Q: The target is a DUF520 family protein from the Terrabacteria group, possibly a single domain of it: MADSGFDVVSKINQTELDNAINQCSRELETRFDFKNTGINISKSEEKITITSETEERAKAVLEVFKEKLVRRSVSLKSIEVGKP

The starting nanobody, numbered sequentially along its chain, is: QVQLQESGGGLVQAGGSLRLSCAASAALSSFERMGWYRQAPGKERAAAAAAGGDPFGPAADSVKGRFTISRDNAKNTVYLQMNSLKPEDTAVYYCAAQLRGYPLVVYWGQGTQVTVSS

Co-folded model of the target and the binder:
Amino acid sequence: MADSGFDVVSKINQTELDNAINQCSRELETRFDFKNTGINISKSEEKITITSETEERAKAVLEVFKEKLVRRSVSLKSIEVGKP
Amino acid sequence: QVQLQESGGGLVQAGGSLRLSCAASAALSSFERMGWYRQAPGKERAAAAAAGGDPFGPAADSVKGRFTISRDNAKNTVYLQMNSLKPEDTAVYYCAAQLRGYPLVVYWGQGTQVTVSS
């Protein structure tokens, strides 16, 4: 089955994007509500692809990722979120 | 920031050999698993070889014995040695690496084209 997910593109501070990805991954690993939901966070250059078994789960992951970006002072206006 | 950059692709005649390189911007010890994947037009990515395990599936039977993965830790580079190439090996080849300690996180390169003519 094809995974559901979102692409996030940002051309600014890639180190902060990497840090946000790592923080997001760490939180998701500890939460029971995300256990065994097929989450993958892939990055190629400035494009981050978030996938999961369902669109609902991928959307929840995207929200966690956005929270990490905000905590690292990355403006959500500086990113582009594609449709699933 | 972690980046992977593939190189070494090109046009090669059937029966020939080619070595692909994947230069990482971080020490290779930063990754739990690294592998080479390929994608032919209209096909899903399939494993070509994996280092440190098989995070995305086993290498396809059609490449076993012909493709070998190796690494040079001093250069932060992983290689794919491709021998006895066949036209069906024509694809874009990607390097991918799973970050150590972060099993949900995978980095991919941009890909390098390999074209095998008959």

A: The structures and effects described here come from computer predictions, not measurements, and real binding may differ.

Q: What does the first candidate, Tyr107Gln in the binder's CDR3 loop, do?

A: It is predicted to impair binding severely. Tyr107 hydrogen-bonds to the target's Asp18 and rests against both Asp18 and Lys43. With glutamine, the binder has no reliable placement on the target. Glutamine can still form hydrogen bonds, so the broad ring or its reach probably matters.

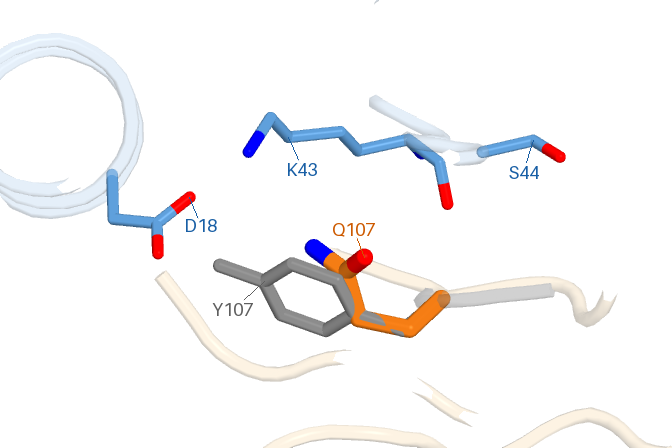
Tyr107Gln near target Asp18, Lys43 and Ser44, with the old side chain gray, the new one orange and target residues blue. Here and below, any dashes link polar atoms that lie close in one sampled model; the text goes by what most predictions agree on, which may be fewer bonds.

Q: And Leu104Glu, in the same loop?

A: Predicted binding is much weaker. Leu104 lies against the target's Glu29 and Ile39, while its backbone hydrogen-bonds to that of Ile41 in a target strand. The swap leaves the complex uncertain, plausibly because it puts a negative charge beside both an acidic residue and a nonpolar one.

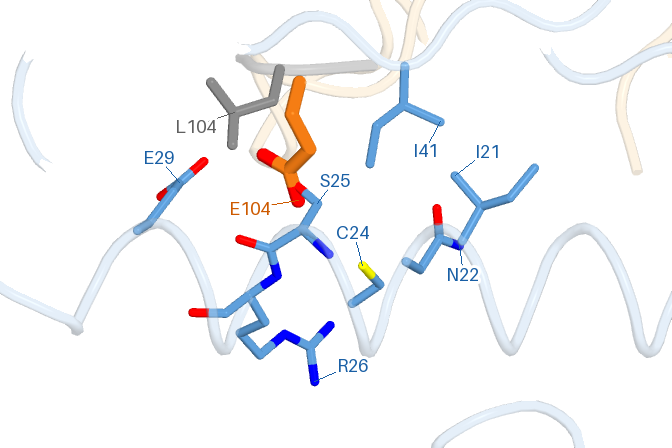
Leu104Glu with target residues including Ser25, Glu29 and Ile41.

Q: What about the opposite charge, Leu104Arg?

A: This is also expected to reduce affinity sharply, and no dependable binding mode emerges. Arginine could in principle pair with target Glu29, so charge repulsion alone cannot explain both results. Losing leucine's nonpolar fit against target Ile39 is a likelier shared cause.

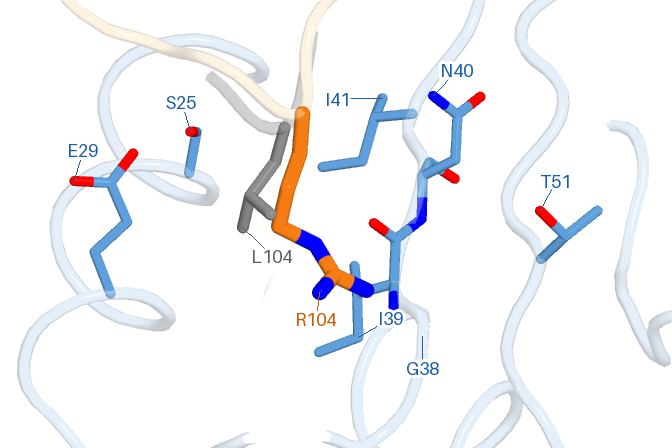
Leu104Arg with target residues including Glu29, Ile39 and Ile41.

Q: How does Leu104Gly together with Val106Thr fare?

A: The pair is predicted to impair binding greatly, leaving the binder's position unresolved. Glycine removes the side chain that touched target Glu29 and Ile39 and makes the backbone more flexible. Val106 forms backbone hydrogen bonds with target Ile41 and Lys43, which threonine could in principle keep. The effects of the two swaps cannot be separated.

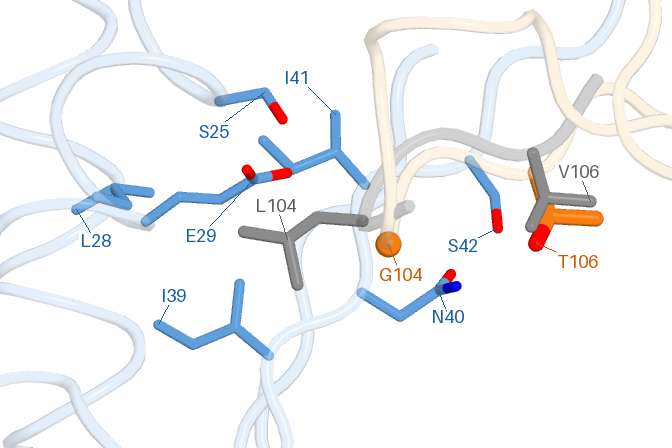
Leu104Gly and Val106Thr with target residues including Glu29, Ile39 and Ile41.

Q: What happens with Tyr107Phe?

A: Predicted binding is far weaker, with no trustworthy arrangement of the complex. Phenylalanine keeps the ring but lacks the hydroxyl that can hydrogen-bond to target Asp18. Together with the glutamine result, this suggests that the position needs both the ring and its polar tip.

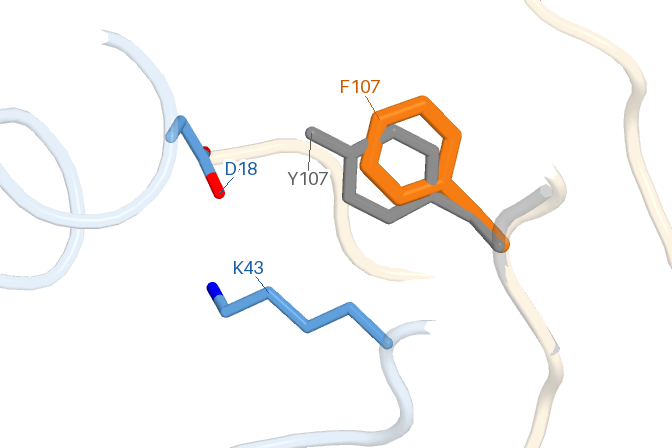
Tyr107Phe beside target Asp18 and Lys43.

Q: What does Pro103Glu do in CDR3?

A: It is expected to reduce affinity. Pro103 sits against Glu29 on the target's helix, and with glutamate there the docking becomes uncertain. Repulsion between the neighboring negative charges is a reasonable explanation.

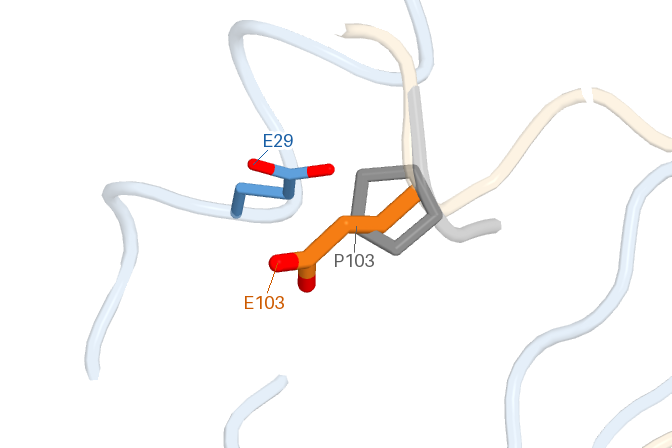
Pro103Glu beside target Glu29.

Q: And Pro103Arg?

A: This swap is predicted to improve binding, and the candidate becomes the best design so far. Arg103 keeps the contact with target Glu29 and adds a hydrogen bond to it involving backbone. A positive charge probably suits this acidic neighbor, although no salt bridge is evident.

Nearby, the binder's Tyr102 now touches target Ser25, and Leu104 gains a backbone hydrogen bond to Ser25 and a contact with Leu28. The framework's Gly109 loses its backbone hydrogen bond to target Ser44.

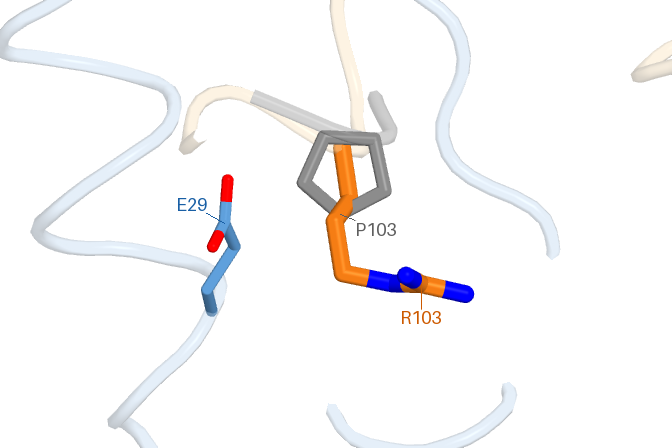
Pro103Arg beside target Glu29.

Q: With Arg103 carried forward, what does Tyr102Val do?

A: Predicted binding is much weaker than for the best design so far. Tyr102, in CDR3, covers the target's Asn22, Ser25 and Arg26 and hydrogen-bonds to Arg26. Valine is shorter and has no polar group, which may be why this candidate finds no convincing fit.

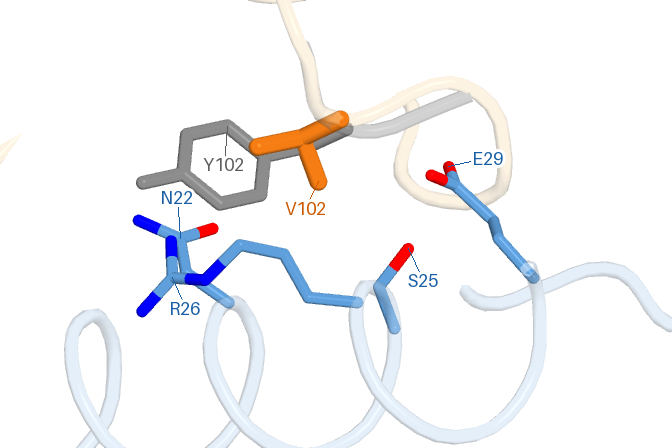
Tyr102Val with target Asn22, Ser25, Arg26 and Glu29.

Q: How about Leu104Lys?

A: A large reduction in affinity is expected, and the binder cannot be placed reliably. Leu104 now nestles among target Ser25, Leu28, Glu29 and Ile39. Lysine has a long hydrocarbon stem, but its charged end probably suits this partly nonpolar site poorly.

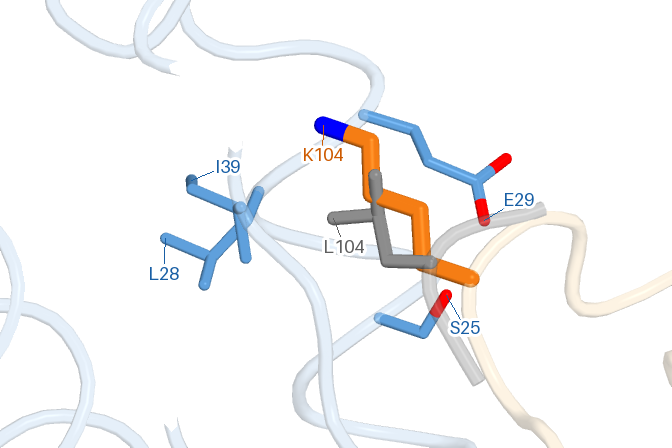
Leu104Lys with target Ser25, Leu28, Glu29 and Ile39.

Q: What comes of Arg103Tyr?

A: It is predicted to impair binding heavily. Arg103 touches and hydrogen-bonds to target Glu29, whereas the tyrosine version has no well-defined complex. A stiff, neutral ring may be a poor substitute for a flexible, positive side chain here, though proline shows that the charge is not essential.

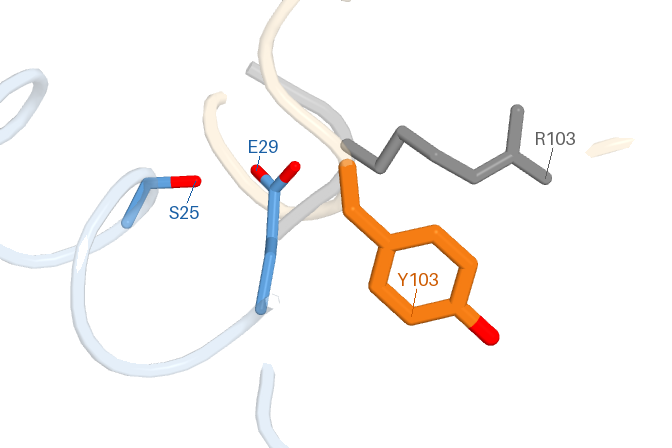
Arg103Tyr with target Ser25 and Glu29.

Q: What about Leu99Phe, earlier in CDR3?

A: Predicted binding is stronger, making this the best design so far. Leu99 only grazes target Asn22, and Phe99 has no lasting contact with the target, so direct contacts do not explain the result.

Elsewhere, the binder's Gln1 gains a backbone hydrogen bond to target Thr15, Val2 settles against Asp18, and Val105 against Ile41. The ring may help by shaping the loop, but that is an inference.

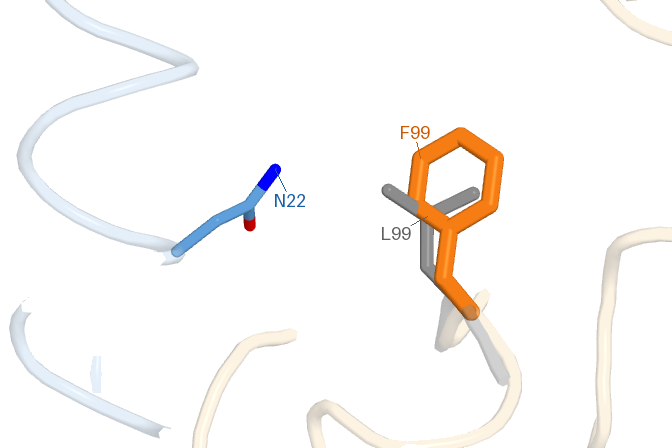
Leu99Phe near target Asn22.

Q: With Phe99 kept as well, what does Tyr107Pro do?

A: It is expected to reduce affinity greatly, and the binding mode becomes unclear. In the best design so far, Tyr107 lies against target Asp18, Ile21 and Lys43 and hydrogen-bonds to Asn22. Proline offers neither the aromatic ring nor the hydroxyl. It could also distort the stretch of backbone that pairs with the target's strand.

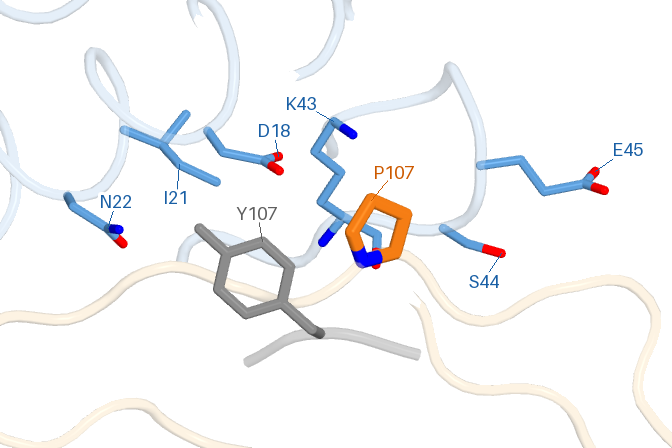
Tyr107Pro with target residues including Asp18, Ile21, Asn22 and Lys43.

Q: How does Tyr102Val combined with Val106Trp fare?

A: Together they are predicted to improve binding, and both are carried forward in the best design so far. Val102 keeps tyrosine's contact with target Asn22 but gives up Ser25 and Arg26. Trp106 preserves the backbone hydrogen bonds to target Ile41 and Lys43, and the binder's Arg103 gains a backbone hydrogen bond to Ser25.

Tyr102Val alone was strongly unfavorable before Phe99 was present, so its effect seems to depend on its surroundings. Tryptophan is not tested alone and adds no contact of its own, so neither swap can be given the credit.

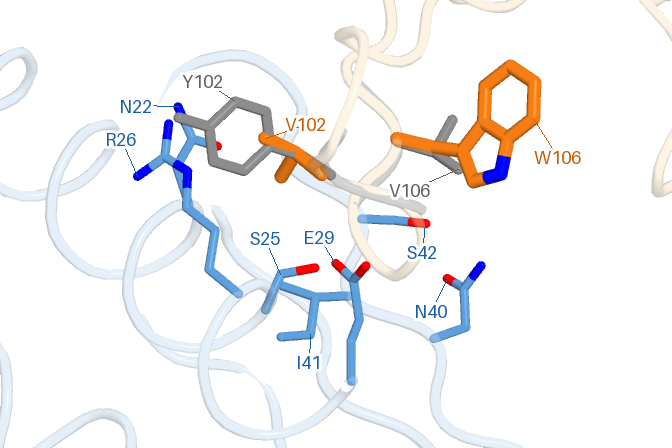
Tyr102Val and Val106Trp with target residues including Asn22, Ser25, Arg26 and Ile41.

Q: What happens with Leu104Arg plus Trp106Phe?

A: Predicted binding is far weaker, and the complex is left in doubt. The swaps remove the leucine seated against target Leu28 and Ile39 and shrink the ring at a position whose backbone pairs with Ile41 and Lys43. Arginine at 104 was already damaging alone, so it is the likelier cause, but phenylalanine's effect remains unknown.

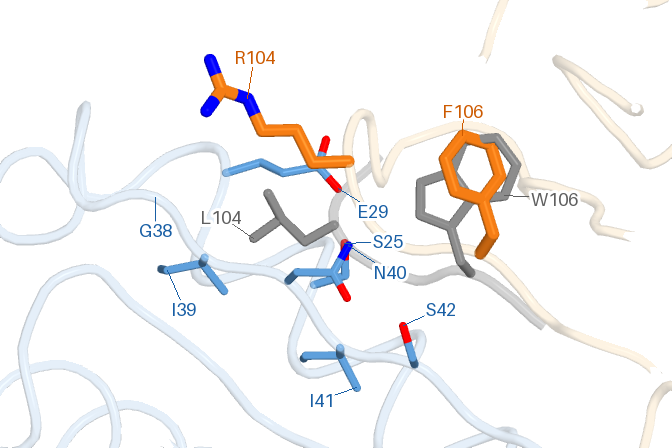
Leu104Arg and Trp106Phe with target residues including Ser25, Glu29, Ile39 and Ile41.

Q: And Gly101Asp with Leu104Ile, both in CDR3?

A: This pair is predicted to impair binding substantially. Asp101, like the glycine, only brushes target Arg26 and Glu29. Ile104 keeps the contacts with target Ser25, Leu28 and Ile39 and the backbone pairing with Ile41, but loses the Glu29 contact and the backbone hydrogen bond to Ser25.

The binder's Val102 trades Asn22 for Ser25, Gln1 loses its bond to Thr15, and Val2 no longer rests on Asp18. Isoleucine's different branching might shift the loop, though so might replacing a flexible glycine with aspartate.

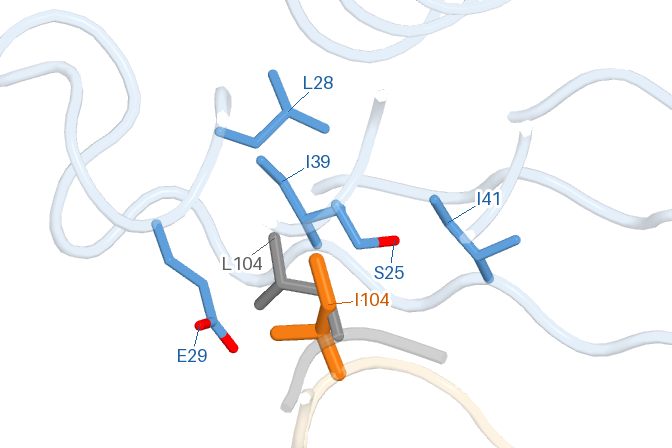
Leu104Ile with target Ser25, Leu28, Glu29, Ile39 and Ile41.

Q: What does Leu104Val do by itself?

A: It is expected to reduce affinity sharply, with no reliable docking. Valine is nonpolar like leucine, but it is shorter and branches next to the backbone. It probably cannot fill the space by target Leu28 and Ile39, which suggests that shape matters here as well as nonpolar character.

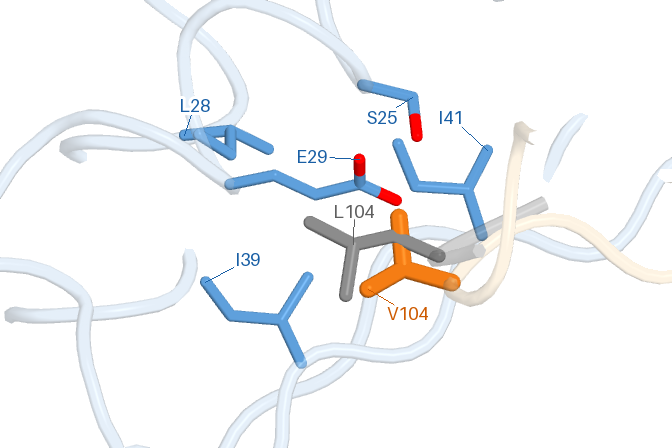
Leu104Val with target Ser25, Leu28, Glu29, Ile39 and Ile41.

Q: How about Val105Trp with Tyr107Gln?

A: Predicted binding is much weaker, and the binder finds no dependable position. Val105 fits against target Ile21 and Ile41, where tryptophan may be too bulky. Tyr107 touches target Asp18, Ile21 and Lys43 and hydrogen-bonds to Asn22 and the backbone of Asp18. Glutamine alone was already strongly unfavorable there, so tryptophan's share is uncertain.

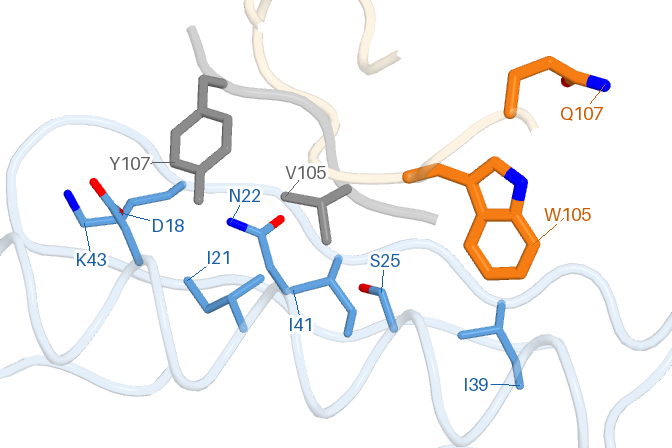
Val105Trp and Tyr107Gln with target residues including Asp18, Ile21, Asn22, Ile41 and Lys43.

Q: Which design is best overall?

A: It is the one carrying Leu99Phe, Tyr102Val, Pro103Arg and Val106Trp. Its predicted binding is much stronger than that of the starting nanobody, and its interface is modelled with confidence.

Its sequence is: QVQLQESGGGLVQAGGSLRLSCAASAALSSFERMGWYRQAPGKERAAAAAAGGDPFGPAADSVKGRFTISRDNAKNTVYLQMNSLKPEDTAVYYCAAQFRGVRLVWYWGQGTQVTVSS

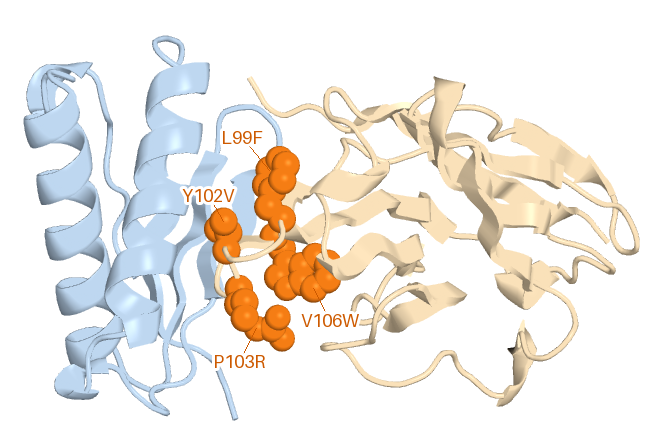
The final complex, with the target pale blue, the binder pale orange and side chains that differ from the start as orange spheres.

Q: What does this target want from a binder?

A: The predictions favor a CDR3 that runs alongside a target strand while presenting side chains to the neighboring helix. The backbones of binder residues 104, 106 and 108 pair with target Ile41 and Lys43. The framework extends the interface, with Gln1 and Val2 at target Gln14, Thr15 and Asp18, Trp108 at Ser42 and Ser44, and Gln110 at Glu45.

The clearest preferences are leucine at binder position 104, against target Leu28 and Ile39, and tyrosine at 107, with its ring and hydroxyl near Asp18, Ile21 and Asn22. Arginine is favored at 103 beside target Glu29, and a small nonpolar valine appears to suit 105 between Ile21 and Ile41. Phenylalanine at 99 seems to help indirectly, while Val102 and Trp106 are supported only as a pair with Phe99 present.

The predictions argue against charged or shorter side chains at 104, glutamate or tyrosine at 103, and giving up either the ring or the hydroxyl at 107.